Designing a minibinder against a bacterial sugar kinase

The surface this binder covers on 2-keto-3-deoxy-galactonokinase from Rhodobacterales has two parts. One mixes positively charged side chains with a proline and a phenylalanine, and the other sets aromatic and other nonpolar residues among polar neighbors.

The target sequence is MHETSAVRAVLADWGTSKLRMWAWSGGTEISAPVTDPRGMKFLAPADYPQVLAEGLEKLSVPPGVPVLICGMAGAAGGWQEAGYLEAPLGLAELGAGACRVDLPERDVRILPGVSTRSPTPDVMRGEETQILGLRGGAQTPLVCLPGTHSKWVALDEDRLTGFTTYMTGELFEVVSQHSILAKTLDEAWDASDFRTAVDEALADPVRVWQAFFGLRASVVLGAGQAASSRARLSGLLIGAECAAARAQHGPGKITLIAGGAMAQAYDTALRAAGFDVHLRDGEEVTRNGLIRAAQDIWRD

The starting minibinder, 75 residues long, is MKNYTEQELSEAFDIAGDFFEANGLSYEDGFGNLTDEEFEEIMKKGMEEYLRRSPYFLKEESDKAVEVLRQYFKS

Modelled complex:
């Protein structure tokens, strides 16, 4: 006889570029994921119920099993606006803040994002679920979640006390694609050129303003030595981010939630800035965060 | 027969979104509706743009993602 534990909820990470879904049976009992390419950027609000239904079918989920969603499906232009909870907040409040989607035959909830007004207005959506997924393990007072809009999150035990967003990835895209540098940046990558640029930005963060045109001028003057101008632009921008964050928080232990080449670049820059880096996997922490929110919502 | 994990598929779909956006395509126009020639042309152009605008070195990750997408859509 084949018996499986009853599915308690479906947990979904519904971001801008894709959907990941798991059937959760309580505790740490969780299915293999279903992965679907229909993220928020490809959907109108009316499309979400059918995409969800297809994923539930692939997971063989019975009728009546509730669904918990995190990520950009809760943004303006997603499935349904899930709003924001204002920091400082206890991480357990995230589940209680979930909005219920108006879907007649299934309990579907979307987690809120987090906002702050201090020191400057700021918002996140999706990253708060990853932060929730860090609970119950060794924690650091500071978490870096790099990306197009990198987040630096301050924690005091189970409280999210504040955060700051740096548009580092987007600025790189803008400068590399939409400025005079678009025709200047070489495609070569040299890790020592990246690190040198990180060190320069850490030593003098305002130098980034001066250094952009220097990348162009070096090419114009025929001074194109073995330096990788793309790696240098990256190192200047990521180094400036780390310098600003270090000025705000001081050096110390930090959790880095990243993978692949992004993790390597940020690990290099964070260590150069004097941080003690502890790397965590993004999907693992998202899945753990969804489990903890589901436990808070459905109390088991 | 598919030769990739669900995690590899998840990572490939992150890159696919960027390729579609860079080429002005929606998922409704989809990789599955493309001829093999159109698929390869879009992957080539999309990968070149993706690598240029990234502050990281992604070539190996991008090459793997393209192979996973080929298996997913053209299998």
């Amino acid at each position: 006889m084949h018996e499986t534990s009853a599915v308690r909820a479906v947990l979904a990470d519904w971001g801008t570029s894709k959907l990941r879904m798991w059937a959760w049976s309580g505790g740490t009992e969780i299915s293999a994921p279903v992965t679907d390419p229909r993220g928020m950027k490809f959907l109108a609000p009316a499309d979400y119920p059918q995409v969800l239904a297809e994923g539930l079918e692939k997971l063989s989920v019975p009728p009546g099993v509730p669904v918990l969603i995190c990520g950009m499906a809760g943004a303006a232009g997603g499935w349904q606006e899930a709003g924001y909870l204002e920091a400082p907040l206890g991480l357990a409040e995230l589940g209680a803040g979930a909005c219920r989607v108006d879907l007649p035959e299934r309990d579907v909830r979307i987690l809120p994002g987090v906002s702050t007004r201090s020191p400057t207005p700021d918002v996140m959506r999706g990253e708060e679920t990853q932060i929730l997924g860090l609970r119950g393990g060794a924690q650091t007072p500071l978490v870096c979640l790099p990306g197009t809009h990198s987040k630096w999150v301050a924690l005091d035990e189970d409280r999210l006390t504040g955060f700051t967003t740096y548009m580092t990835g987007e600025l790189f895209e803008v400068v590399s694609q939409h400025s005079i540098l678009a025709k200047t940046l070489d495609e070569a990558w040299d890790a020592s050129d990246f690190r040198t640029a990180v060190d320069e930005a850490l030593a003098d963060p305002v130098r980034v303003w001066q250094a952009f045109f220097g990348l162009r001028a070096s090419v114009v003057l025929g001074a194109g030595q073995a330096a990788s101008s793309r790696a240098r632009l990256s190192g200047l921008l990521i180094g400036a981010e780390c310098a600003a964050a270090r000025a705000q928080h001081g050096p110390g232990k930090i959790t880095l939630i990243a993978g692949g080449a992004m993790a390597q670049a940020y690990d290099t820059a964070l260590r150069a800035a004097g941080f003690d880096v502890h790397l965590r996997d993004g999907e693992e922490v998202t899945r753990n965060g969804l489990i903890r929110a589901a436990q808070d919502i459905w109390r088991d | 027969m598919k030769n990739y994990t669900e995690q590899e598929l998840s990572e490939a779909f992150d890159i696919a979104g960027d390729f579609f956006e860079a080429n002005g395509l929606s998922y409704e126009d989809g990789f599955g509706n493309l001829t093999d020639e159109e698929f390869e042309e879009i992957m080539k152009k999309g990968m070149e743009e993706y690598l240029r605008r990234s502050p990281y070195f992604l070539k190996e990750e991008s090459d793997k993602a393209v192979e996973v997408l080929r298996q997913y859509f053209k299998s």

All structures and binding effects described here are predicted, not measured. Each candidate is made from the best design so far, called the parent, and compared with it. Mutations are always in the binder.

Our model estimates that Q7K+P55A+F57Q greatly diminishes binding. In the parent's loop, P55 rests on target F172 and F57 on target W189, while Q7 in helix 1 only grazes the target. The candidate cannot be placed reliably, so lost ring packing is only a possible cause. The parent stays.

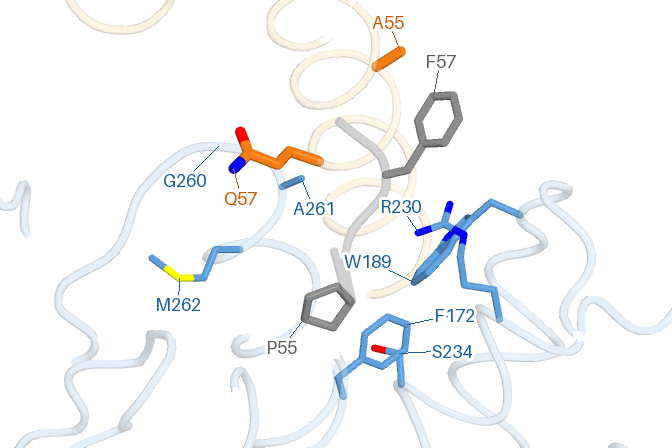
P55A+F57Q laid onto the parent's pose near target F172 and W189, with old side chains gray, new ones orange and target residues blue. Each close-up shows one of several predicted models, with close polar atoms joined by dashes; a bond that most other predictions lack is treated as absent in the text.

The R52K+F57G candidate is predicted to bind more strongly than the parent. Glycine gives up the ring against target W189 but gains a backbone hydrogen bond to target R230. Further backbone bonds link binder K52, in helix 3, to target S176 and binder P55 to target W189, perhaps repaying the lost packing. This becomes the parent.

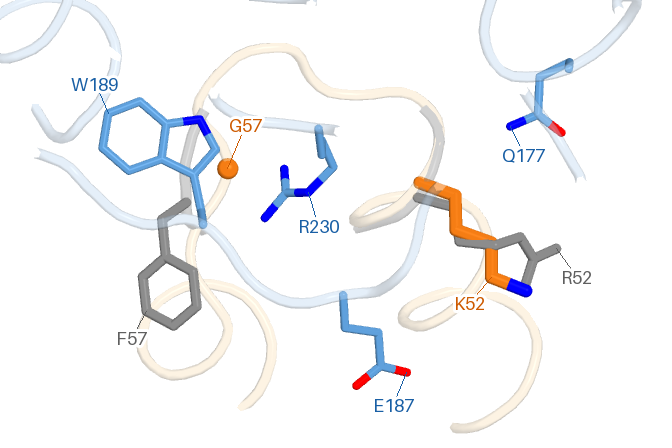
R52K+F57G with target Q177, E187, W189 and R230.

With G17A+E48S+G57P+L58M, predicted binding improves. A17 in helix 1 puts a methyl group against target S17 and F42, and P57 settles against target W189 and A261. S48 removes a negative charge near target E187, probably easing repulsion, while M58 loses most of the leucine's packing. The credit cannot be divided, and all four carry forward.

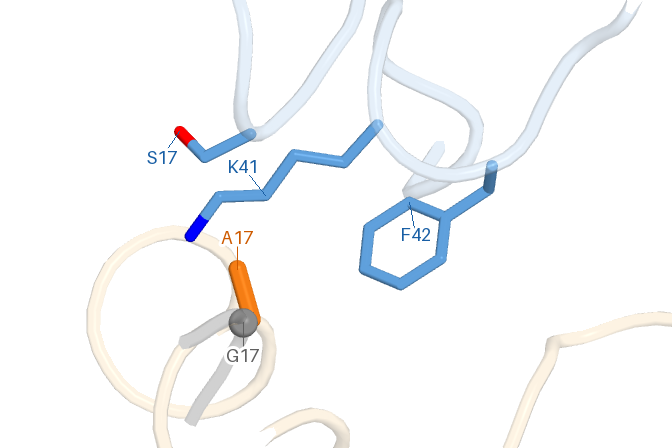
G17A with target S17, K41 and F42.

Per the model, R53N probably leaves recognition of the target intact. This helix 3 position trades a salt bridge with target E173 for a hydrogen bond to target S176 and still touches target Q177. The exchange seems about even, and the parent keeps arginine.

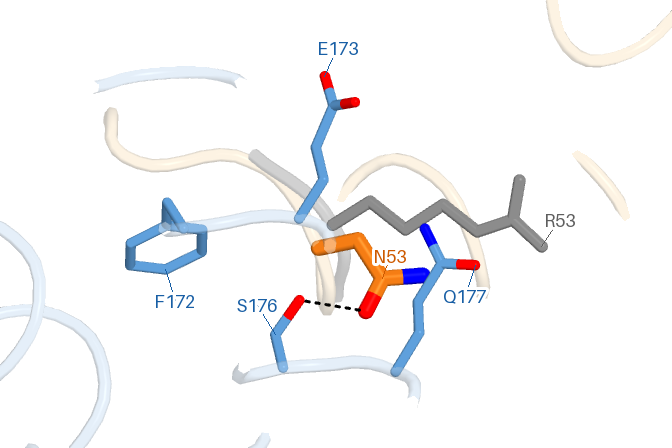
R53N with target E173, S176 and Q177.

If I had to sum up the prediction for A17W+E21D+S48K+S54Q, it'd be much worse. The shorter D21 loses the salt bridge to target K41. W17 still touches target F42, but binder F20 no longer does, and binder E6 loses its salt bridge to target R20. The bulky tryptophan may be displacing helix 1. None of these is kept.

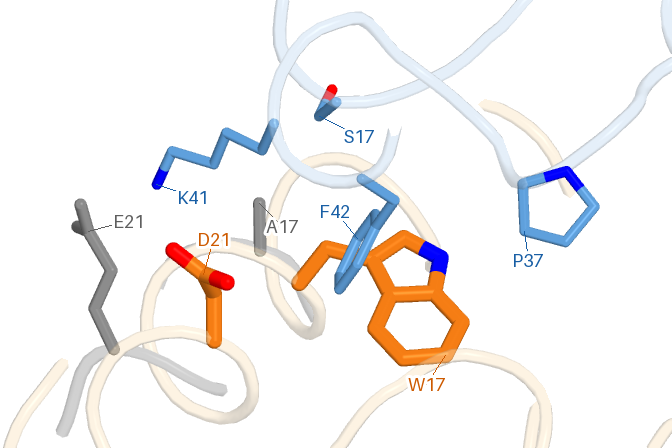
A17W+E21D with target S17, K41 and F42.

Our model estimates that Q7T+Y56R sharply reduces binding. The parent's loop residue Y56 nestles against target A261, M262, A265 and Y266, a largely nonpolar patch likely to suit a ring better than a charge. With no trustworthy placement for the candidate, that remains an inference. The parent stands.

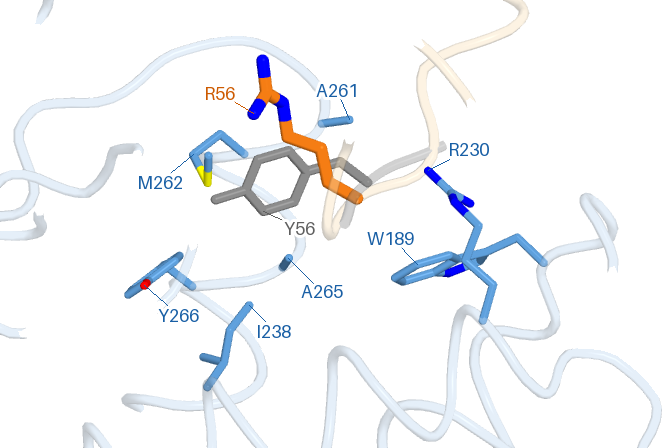
Y56R with target A261, M262, A265 and Y266.

The A17S candidate is expected to bind on par with the parent. Serine is small enough to keep the contacts with target S17 and F42, and it adds a hydrogen bond to target K41. That bond may only repay the cost of taking a hydroxyl out of water. Alanine stays.

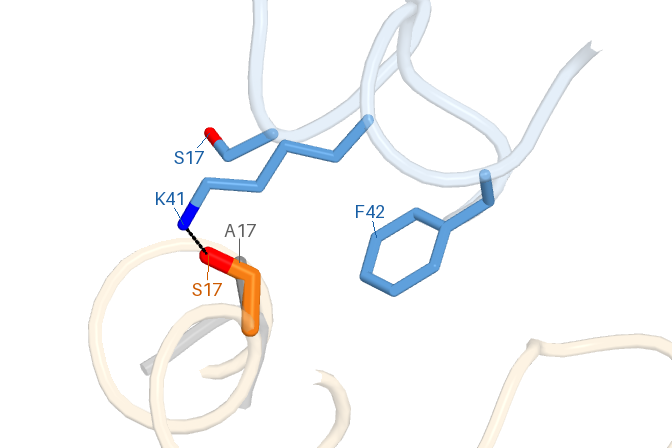
Binder A17S with target S17, K41 and F42.

As for E6V, predicted binding is essentially unaffected. In helix 1, glutamate forms a salt bridge with target R20 and a hydrogen bond to target T35. Valine loses both but lies against target P33 and T35, so nonpolar contact may compensate. The parent retains E6.

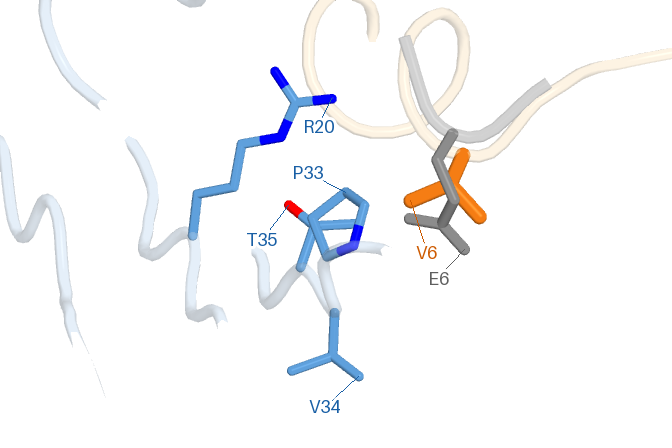
E6V with target R20, P33 and T35.

Per the model, S10N+F13L+Y27M probably impairs recognition of the target. N10 adds a hydrogen bond to target E283, L13 loses touch with target D36, and M27 in helix 2 keeps the tyrosine's partners. These contacts do not readily explain the decline, and the candidate is dropped.

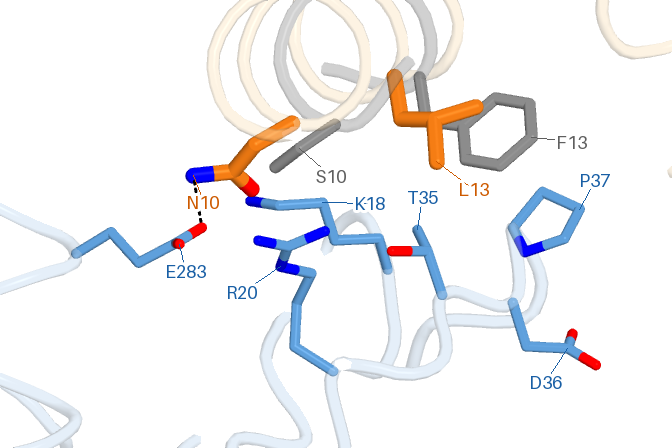
S10N+F13L with target K18, R20, D36 and E283.

In a word, the forecast for F13L alone is better. Leucine keeps target K18 and P37 while releasing T35 and D36. Elsewhere in helix 1, binder E6, Q7 and A17 gain contacts with target T35, R20 and K41, respectively, so the smaller side chain may let the helix settle. L13 joins the parent, and the previous loss points to S10N, Y27M or the combination.

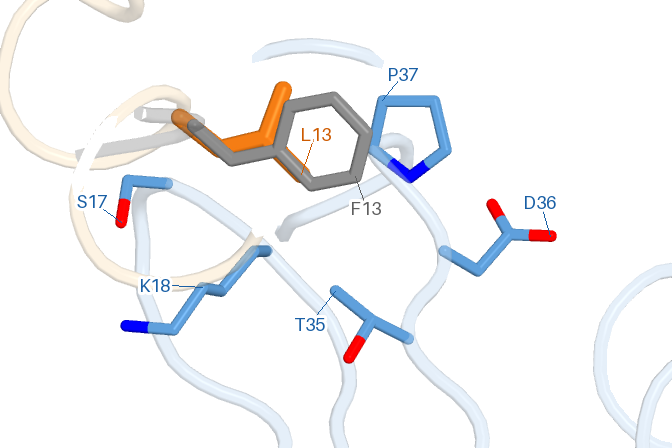
F13L with target K18, T35, D36 and P37.

Our model estimates that L9Y+D18P+F20R+R53K diminishes binding. Binder positions 18 and 53 lose their salt bridges to target K41 and E173, and proline may also distort helix 1. A new hydrogen bond from binder R20 to the backbone of target P37 apparently cannot make up for this. The parent is unchanged.

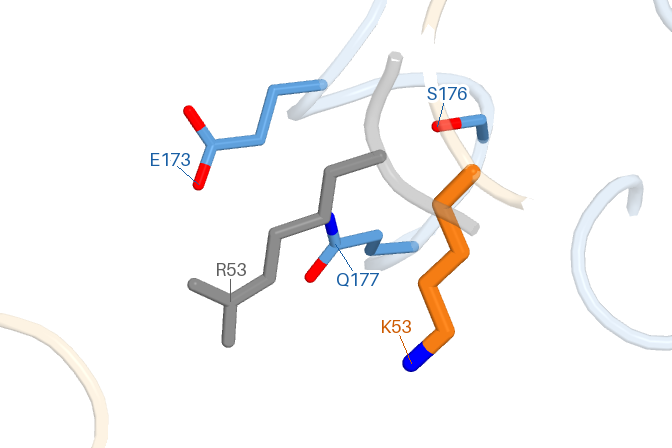
R53K with target E173, S176 and Q177.

The E6Q+S10D+Y27L+Y56G candidate is predicted to bind far more weakly than the parent. It removes the charge that pairs with target R20 and the entire side chain lying against target M262 and its neighbors. Either could matter, but no dependable bound structure emerges to show how. It is set aside.

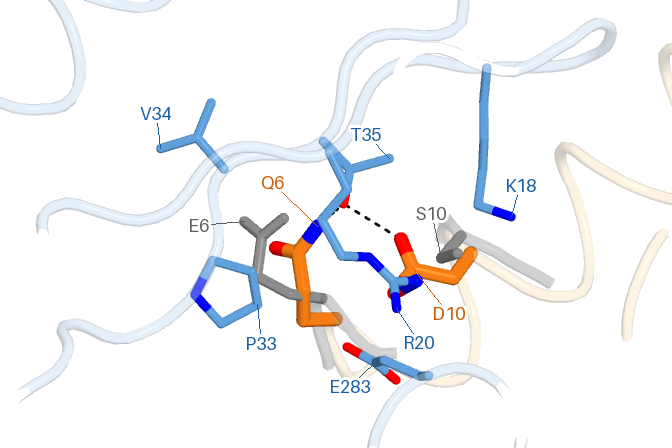
E6Q+S10D with target K18, R20 and T35.

With F20L+G30V+E38Q, modelled binding improves. L20 takes over the ring's contact with target F42, while V30 and Q38 make no lasting contact with the target. Binder K52 now meets target D186 and E187, and binder R53 hydrogen-bonds to target Q177, although helix 1 loses its recent gains. The benefit may be indirect, and all three carry forward.

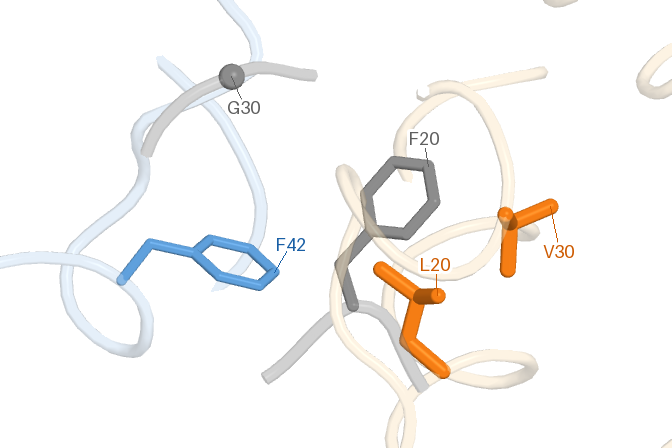
F20L+G30V with target F42.

Per the model, K52P+R53S+Y56Q+Y72W probably impairs recognition severely. The candidate has no credible bound position, leaving only the parent's contacts as clues. Proline could disrupt helix 3 beside target D186 and E187, glutamine removes the loop's aromatic ring, and tryptophan adds bulk near target P37. The parent remains.

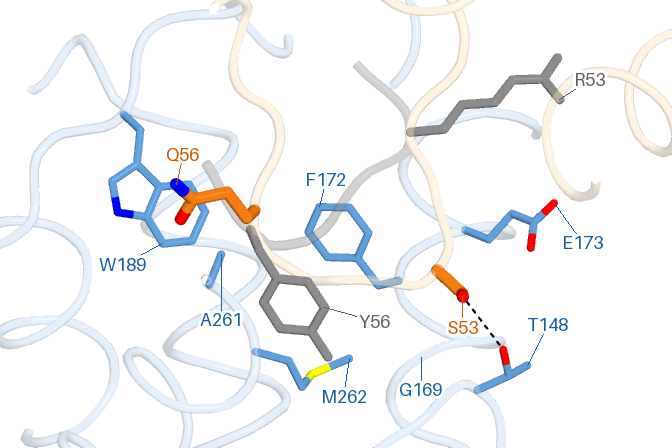
R53S+Y56Q with target F172, E173, A261 and M262.

Summed up briefly, the prediction for S48E+Y56G+E61R is far worse. It restores a negative charge near target E187, strips away the Y56 ring, and replaces a helix 4 glutamate that hydrogen-bonds to the backbone of target A261. Each is a plausible cost, though the new complex is too uncertain to inspect. None is adopted.

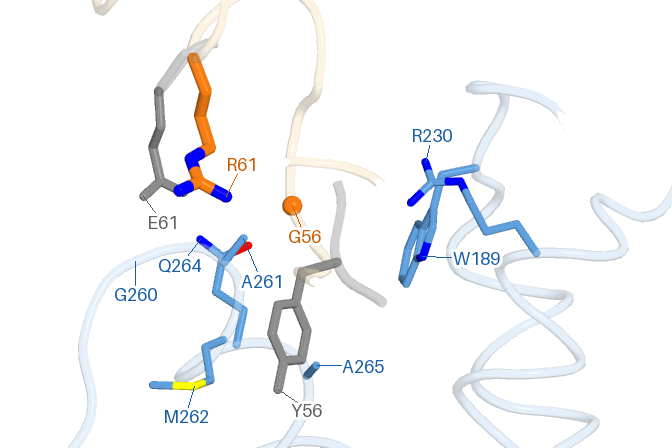
Y56G+E61R laid onto the parent's pose near target G260, A261, M262 and A265.

Our model estimates that D14T+L51I+R53K+M58F greatly weakens binding. T14 hydrogen-bonds to target K18 but loses the aspartate's salt bridge there and its bond to target S17. K53 loses the hydrogen bond to target Q177. Since I51 keeps its contacts and F58 gains packing against target A261, the polar losses are the likelier cause. The parent holds.

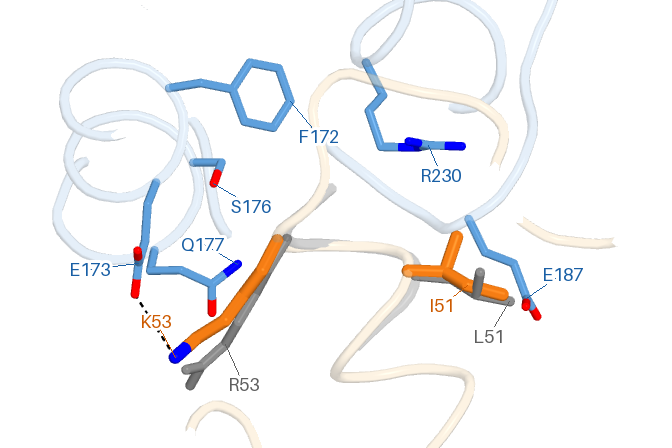
L51I+R53K with target Q177, E187 and R230.

The best design carries F13L+G17A+F20L+G30V+E38Q+E48S+R52K+F57P+L58M and is predicted to bind far better than the start. Its sequence is MKNYTEQELSEALDIAADFLEANGLSYEDVFGNLTDEQFEEIMKKGMSEYLKRSPYPMKEESDKAVEVLRQYFKS

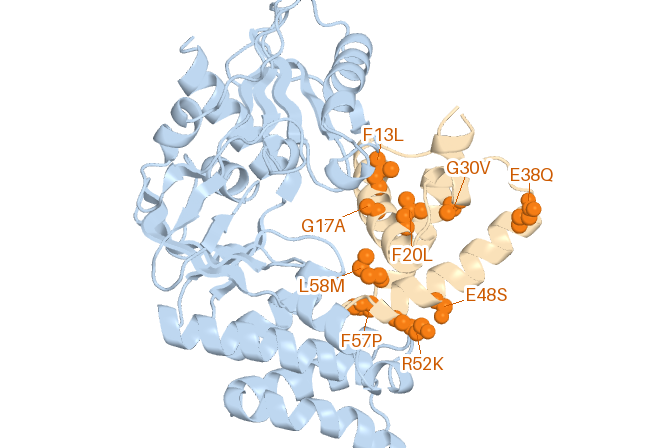
The whole final complex, with the target pale blue, the binder pale orange and side chains that differ from the start as orange spheres.

On the positively charged part of this target, the predictions favor a helix with acidic D14 and E21 facing target K18 and K41. Alongside them go modest side chains: leucine at binder position 13, alanine or serine at 17, and a nonpolar residue such as leucine at 20 against target F42. Binder position 6 accepts glutamate or valine.

On the other part, they favor a binder loop of P55, Y56 and P57, with the tyrosine against target A261, M262, A265 and Y266 and backbone bonds to target R230 and S234. Every candidate lacking Y56 fares far worse in the model, though each carries other mutations too. Nearby, binder E61 bonds to the target backbone, and position 53 accepts arginine or asparagine. Judging from grouped mutations, the predictions argue against losing the Y56 ring or the salt bridges at binder positions 14 and 21, adding bulk at 17, putting proline at helical positions 18 or 52, and placing a negative charge beside target E187.